# Reading a minibinder interface on a Bacillales kinase

The binder covers a mixed surface on a protein listed as a kinase from Bacillales, taking in several strands, a neighbouring loop and one face of a helix. It is an 85-residue helical minibinder that meets the target mainly through its first two helices.

Target sequence: MNWNPGDIVRVAQRTGEYIAEVLEIHDSKLLVKVLAVTKFPTQGDLHSSYEVDVPLFHQRPALSYMEKFMTPVQGLIRYNGAIPDYKESVRQAMEREMEKLSKMAAWAERCLVELEKMHKEAFTNTK

Starting binder: SEEEERLMNEAYQLLLEARIIAYEEEGNPFQIFRVERIVEKARDYLENGEIGKAISLLEEAKSFVKNPKVKELLERTIKVLKKLQ

This is the structural model for those sequences.
């Protein structure tokens, strides 16, 4: 893989995804600089999915504009499109993540409604 | 070797592409979530040299994934990884 400084890439960092600029090449790693957010990080603990009352359930912010990080050279995808405005990219990424989560919450709420109906029907005499 | 490094790089690229396409094109949030976790776990296995476990995970994932583009990327990833065995 032949990367050069100034190349623009799509890269994942933990659960977030970014458009970034290659700054330096270091053997098996690249130093990259964040230009835009394409996927906002997943909130909560990935290993404890669906657990809301766990010690590690806290906010996961996206990497900041121009923030630098080292990433393996392997698995990067060249990005040839327009580079989004960072602040707008964050807004859109957050809204997409919120839409995803809202659909999951709505599904769960509908399931709960049906289960509550069955529970009431089955155990009305125990009230 | 250079061939092994090339194959590993291709597998990592296909996995990232699968994650991107699932997030951008899949309307079902549970499918998106499952694909994200599958890709993360596969990458963890590969980073630890556990190619067989990555293949097994991705084979199982093919039966779950509905999006044809994502499924194709997983299939291509499996084919690449089998060349490393």
């Amino acid at each position: 893989m032949n990367w050069n400084p100034g190349d623009i890439v799509r890269v994942a960092q933990r659960t977030g995804e970014y458009i970034a600029e290659v700054l330096e090449i270091h053997d098996s790693k690249l130093l990259v600089k964040v230009l835009a957010v394409t996927k906002f990080p997943t909130q909560g603990d990935l290993h404890s999915s669906y657990e809301v009352d766990v010690p590690l359930f806290h906010q996961r912010p996206a990497l900041s504009y121009m923030e630098k990080f080292m990433t393996p050279v392997q698995g990067l995808i060249r990005y040839n499109g327009a580079i989004p405005d960072y602040k707008e990219s964050v807004r859109q990424a957050m809204e997409r993540e919120m839409e995803k989560l809202s659909k999951m919450a709505a599904w769960a709420e509908r399931c709960l409604v049906e289960l509550e109906k069955m529970h009431k029907e089955a155990f009305t005499n125990t009230k | 070797s250079e061939e092994e490094e090339r194959l590993m790089n291709e597998a990592y690229q296909l996995l990232l592409e699968a994650r991107i396409i699932a997030y951008e094109e899949e309307g079902n949030p549970f499918q998106i979530f499952r694909v994200e976790r599958i890709v993360e776990k596969a990458r963890d296995y590969l980073e630890n040299g556990e190619i067989g476990k990555a293949i097994s995970l991705l084979e199982e994932a093919k039966s779950f994934v509905k999006n044809p583009k994502v499924k194709e990327l997983l299939e291509r990833t499996i084919k690449v990884l089998k060349k490393l065995q």

All structures and binding outcomes here are predicted, and none is measured. Each mutant is compared with the parent, the best design up to that point, and substitutions always refer to the binder.

## P29→D

What happens when aspartate replaces proline in helix 2? Predicted affinity decreases sharply. P29 rests against target K100, K103 and M104, whereas the mutant finds no reliable placement. Despite the nearby lysines, this spot probably needs a nonpolar ring more than a charge.

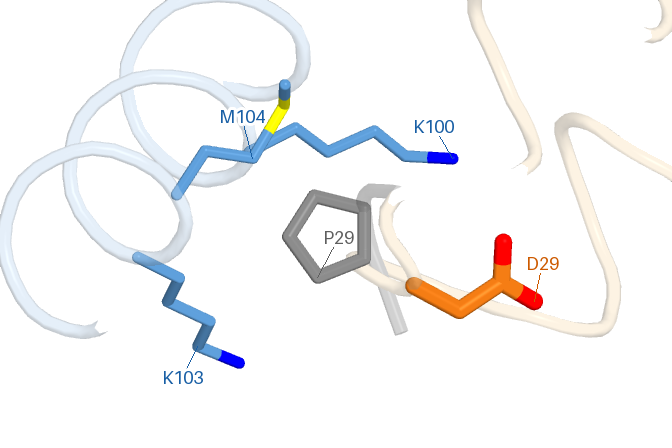
P29→D beside target K100, K103 and M104, with the old side chain gray, the new one orange and target residues blue. These views use one predicted model apiece and draw its polar contacts as dashes; the text follows the consensus of the predictions, so the two can differ.

## F30→L/R37→L

How do two leucines fare in helix 2? The modelled interface deteriorates severely, leaving no dependable pose. In the parent, F30 lies against target M104 and W107, while R37 only grazes the target. Losing the aromatic ring is the likelier cause, though neither substitution is tested alone.

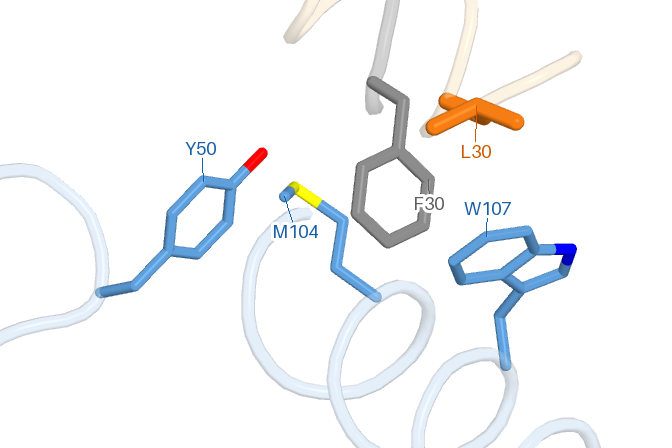
F30→L with target Y50, M104 and W107.

## Q13→D/L16→Q

What do aspartate and glutamine do in helix 1? The mutant is predicted to bind worse, and its position is uncertain. Q13 normally touches target G75 and hydrogen-bonds to the L76 backbone, while L16 meets target I77. Either a shorter, charged residue at 13 or a polar one at 16 could upset this fit.

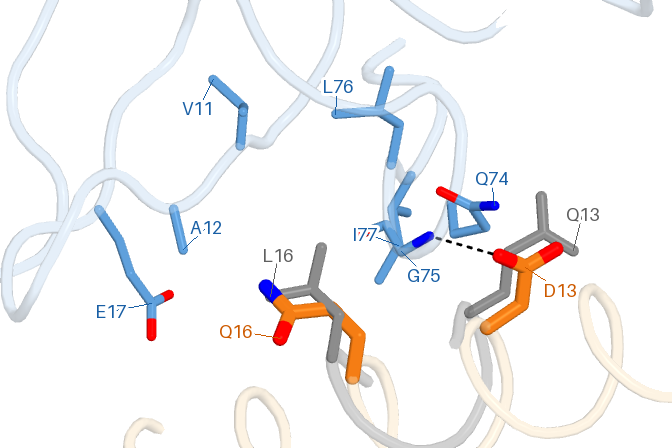
Q13→D/L16→Q with target V11, A12, E17 and Q74 to I77.

## L16→F

What if position 16 becomes aromatic? Predicted affinity increases, and this mutant becomes the parent. Leucine reaches only target I77, but phenylalanine also covers target R10, V11, A12 and E17. The broader packing apparently outweighs the loss of binder R19's hydrogen bond to target T15 and binder E36's salt bridge to target K39.

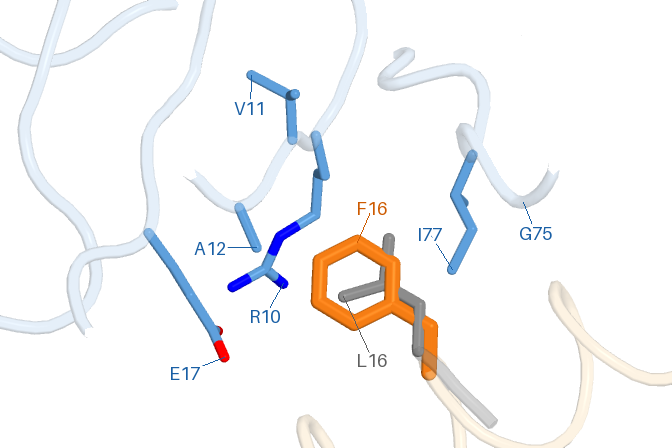
L16→F with target R10, V11, A12, E17, G75 and I77.

## Y23→F/E36→D

Does it matter if two side chains are trimmed? The mutant is predicted to bind far worse and has no trustworthy pose. Y23 packs against target K39 and R96 and hydrogen-bonds to E97, whereas E36 hardly reaches the target in this parent. The missing tyrosine hydroxyl is a plausible cause, but the aspartate may contribute.

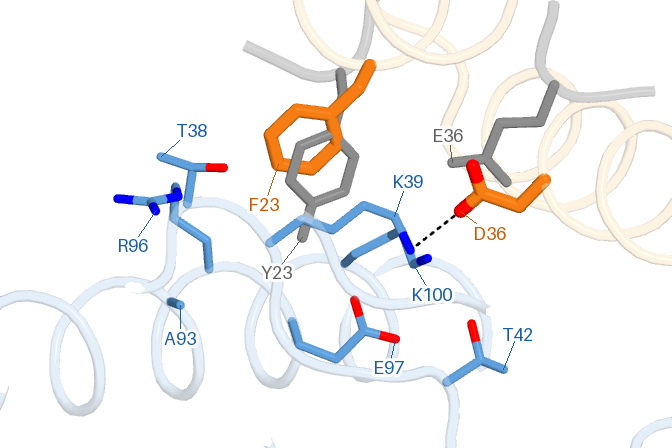
Y23→F/E36→D with target residues including K39, R96, E97 and K100.

## R19→L

What follows when leucine replaces this helix 1 arginine? Predicted affinity decreases steeply, and the binder no longer docks convincingly. R19 forms a salt bridge with target E17 and lies against target K39. Leucine has neither its charge nor its reach, which suggests that the bridge helps anchor the helix.

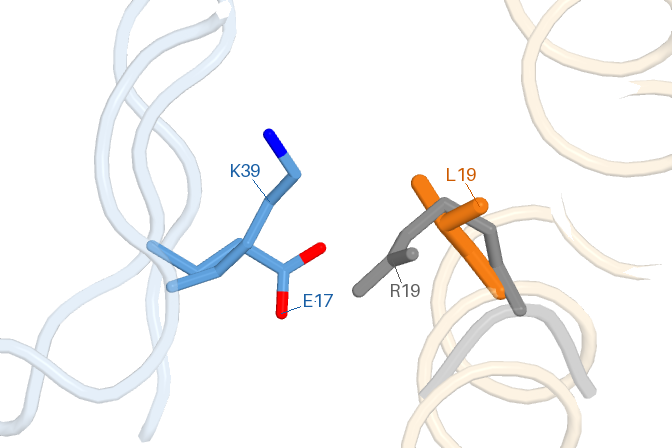
R19→L with target E17 and K39.

## Y12→H

How does histidine compare with tyrosine here? Predicted affinity is essentially unchanged, so the parent stays. Both rings rest on target Q74, suggesting that the tyrosine hydroxyl is dispensable. Binder R19 regains its hydrogen bond to the target T15 backbone without evident benefit.

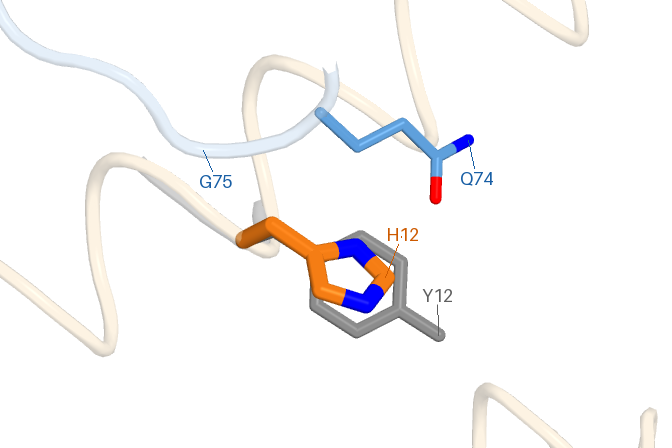
Y12→H with target Q74 and G75.

## R37→E

What does reversing a charge in helix 2 do? The modelled interface holds level, and the substitution is not kept. R37 has no persistent target contact, and glutamate only brushes target Y50, so the position seems peripheral. Binder E36 also recovers its salt bridge to target K39.

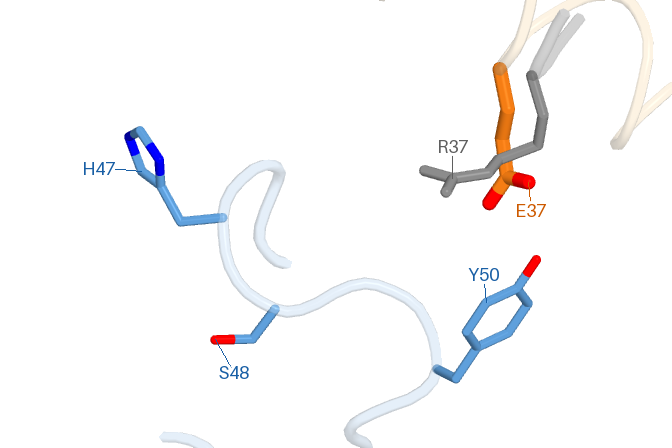
R37→E with target H47, S48 and Y50.

## Y12→F/F33→Q

What comes of one substitution in each helix? The mutant is predicted to bind better, and both are carried forward. F12 keeps the packing on target Q74, while Q33 hydrogen-bonds to target Y50 where F33 had no steady partner. That bond may help, but the two effects cannot be separated.

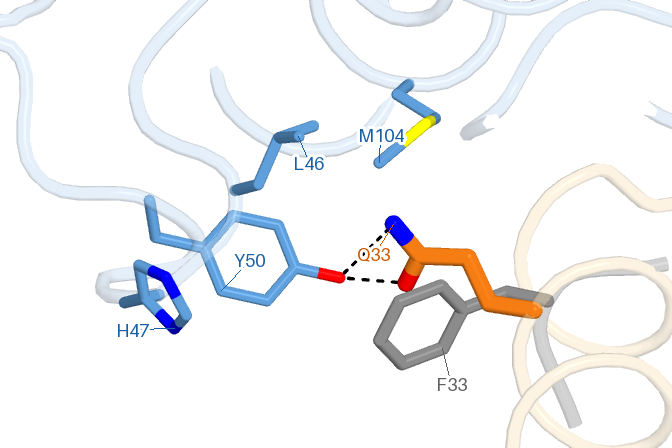
F33→Q with target L46, H47, Y50 and M104.

## Q13→H

How does a ring fare at position 13? Predicted affinity decreases. Histidine touches target I77 but gives up glutamine's packing on G75 and hydrogen bond to the L76 backbone. A flexible amide probably meets this loop more easily than a rigid ring can.

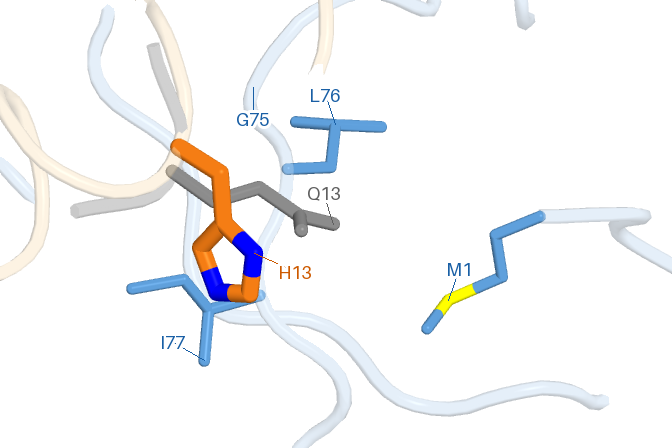
Q13→H with target M1, G75, L76 and I77.

## V39→S

What about serine in place of a helix 2 valine? The modelled interface improves, making this the new parent. Neither residue has a lasting target contact, but binder R43 gains a hydrogen bond to the target Q74 backbone. The effect appears indirect, perhaps through a small shift of the helix.

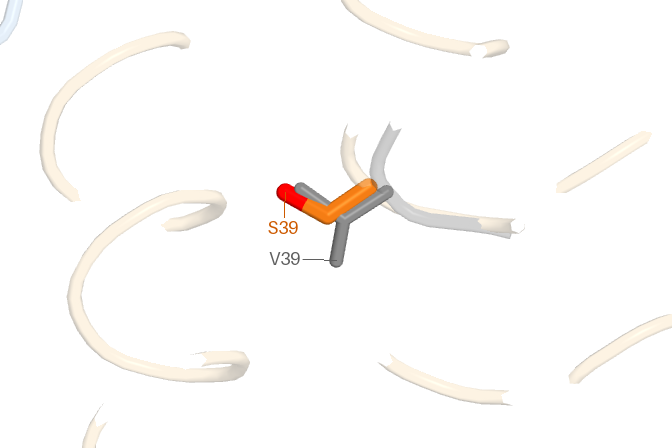
V39→S, with no target residue near enough to be drawn.

## F16→Y/E24→D

What happens when one side chain grows and another shrinks? Predicted affinity decreases greatly. D24 keeps the salt bridge to target R10, and Y16 adds hydrogen bonds to target A12 and E17 and packing on G75 and L76. However, binder N9 and Q13 lose contacts with target G75, and binder I32 leaves target K100. The hydroxyl or the shorter acid may pull the binder out of position.

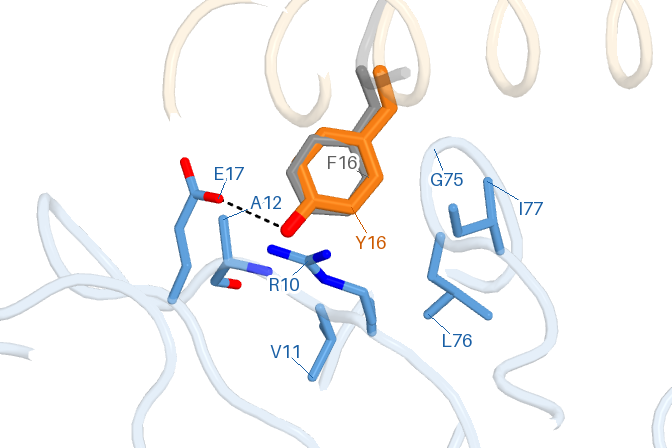
F16→Y with target R10, V11, A12, E17 and G75 to I77.

## I20→Y/E36→D

How does the binder respond to tyrosine at 20 and aspartate at 36? The modelled interface deteriorates drastically, with no credible pose. In the parent, I20 packs against target R10, and E36 forms a salt bridge with target K39. Tyrosine may crowd the first site, or aspartate may fall short of the second.

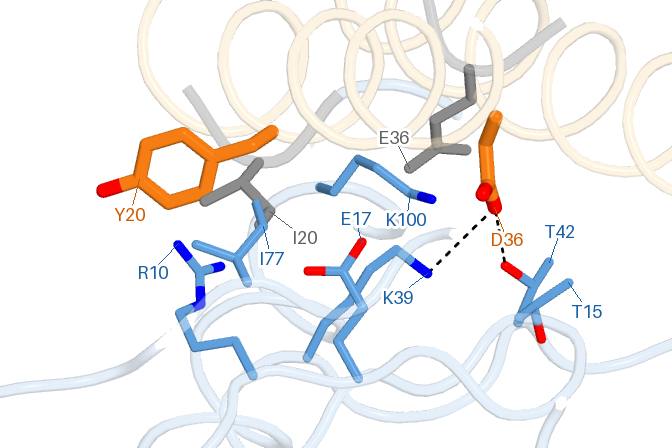
I20→Y/E36→D with target residues including R10, K39 and K100.

## Q13→N

What does a shorter amide do at position 13? The mutant is predicted to bind worse. Asparagine hydrogen-bonds to the target G75 and L76 backbone, and binder F16 and E17 gain packing on that loop. Yet binder N9 and R43 lose their hydrogen bonds to it, suggesting that glutamine's length sets a better spacing.

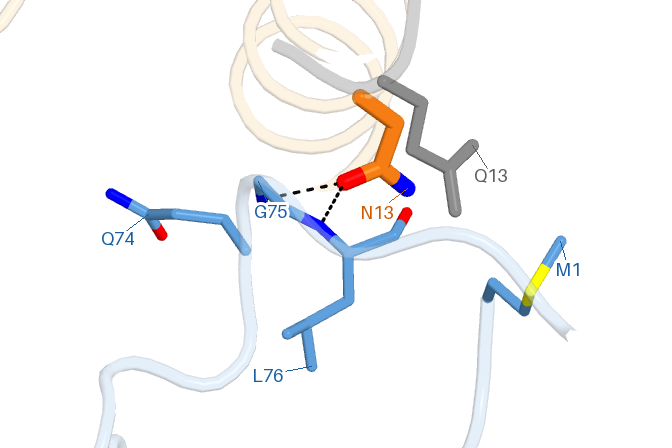
Q13→N with target M1, Q74, G75 and L76.

## L14→A/G27→E

What results from changing helix 1 and the following loop together? Predicted affinity increases, and both substitutions join the parent. Position 14 stays clear of the target, and E27 keeps glycine's backbone hydrogen bond to target K103. New backbone bonds link binder E5 to target Q74, and binder Y23 and E26 to target R96. The binder may sit better overall, though neither substitution can be credited alone.

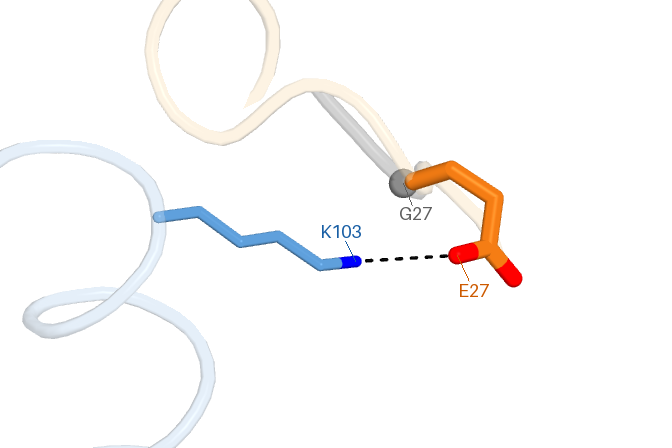
G27→E with target K103.

## E27→D

Does the length of this loop acid matter? Predicted affinity stays about the same, and E27 is retained. Both residues bond to target K103 through their backbone, which would explain the tolerance. A new hydrogen bond from binder R37 to target S49 brings no clear advantage.

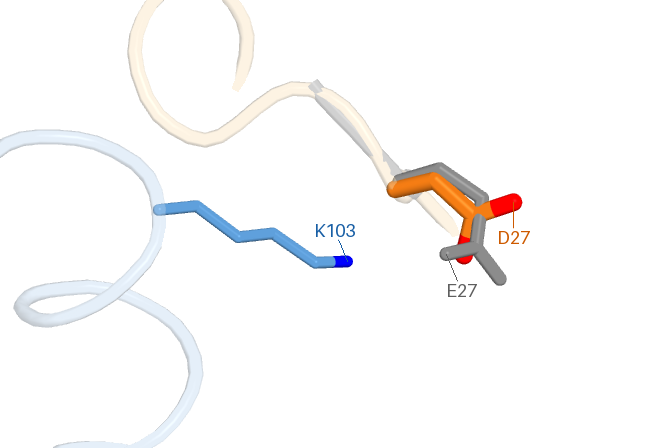
E27→D with target K103.

## F16→Y/Y23→F

What if these two aromatic residues trade places? The mutant is predicted to bind much worse. Y16 hydrogen-bonds to the target V11 and A12 backbone but stops packing on target E17. F23 keeps its packing yet cannot bond to target E97, and binder E27 loses its bond to target K103. Each substitution has now appeared in two poor pairs, casting doubt on both without isolating either.

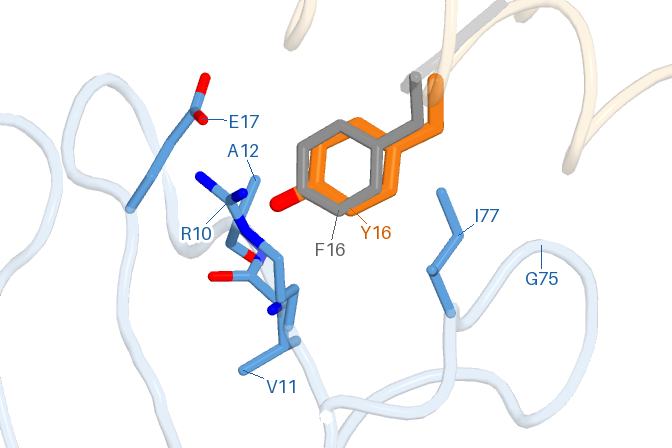
F16→Y with target R10, V11, A12, E17, G75 and I77.

## F12→W

How does a larger ring fare at position 12? Predicted affinity decreases. Tryptophan still lies on target Q74, but binder E5 loses its backbone hydrogen bond to that residue. Since tyrosine, histidine and phenylalanine are all accommodated, the fused ring may simply be too bulky.

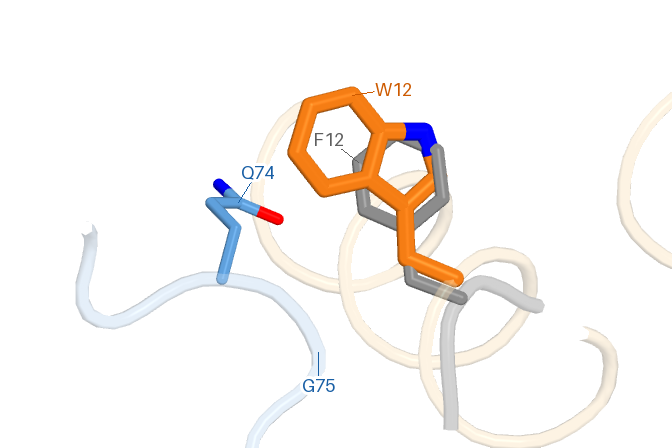
F12→W with target Q74 and G75.

## The resulting design

The best design is the L14→A/G27→E mutant, which also inherits L16→F, Y12→F/F33→Q and V39→S. It is predicted to bind far better than the starting binder, with a confidently modelled interface.

Final binder: SEEEERLMNEAFQALFEARIIAYEEEENPFQIQRVERISEKARDYLENGEIGKAISLLEEAKSFVKNPKVKELLERTIKVLKKLQ

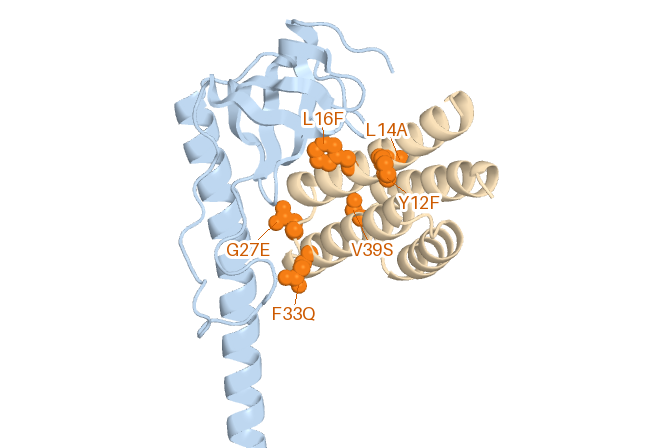
The final complex, with the target pale blue, the binder pale orange and side chains that differ from the start as orange spheres.

## What this target wants

Against the target's strands, the predictions favor phenylalanine at binder position 16, spanning R10 to A12, E17 and the adjacent I77. They also favor binder R19 paired with target E17. Binder I20 and E24 meet target R10 with packing and a salt bridge, respectively.

At the target's Q74 to L76 loop, the preference is for a single ring at binder position 12 and glutamine at 13, accompanied by hydrogen bonds from binder E5, N9 and R43.

Along the target's helix, the models favor binder P29 against K100, K103 and M104. They also support keeping binder Y23 bonded to target E97, F30 against target M104 and W107, and E36 near target K39, though these positions change only in pairs.

The substitutions to avoid are tryptophan at 12, histidine or asparagine at 13, leucine at 19 and aspartate at 29. Tyrosine at 16 is also suspect, despite its extra hydrogen bonds. Binder positions 27 and 37 allow some freedom, and positions away from the target, such as 39, can still matter. A new contact is best judged by what happens to the rest of the modelled interface.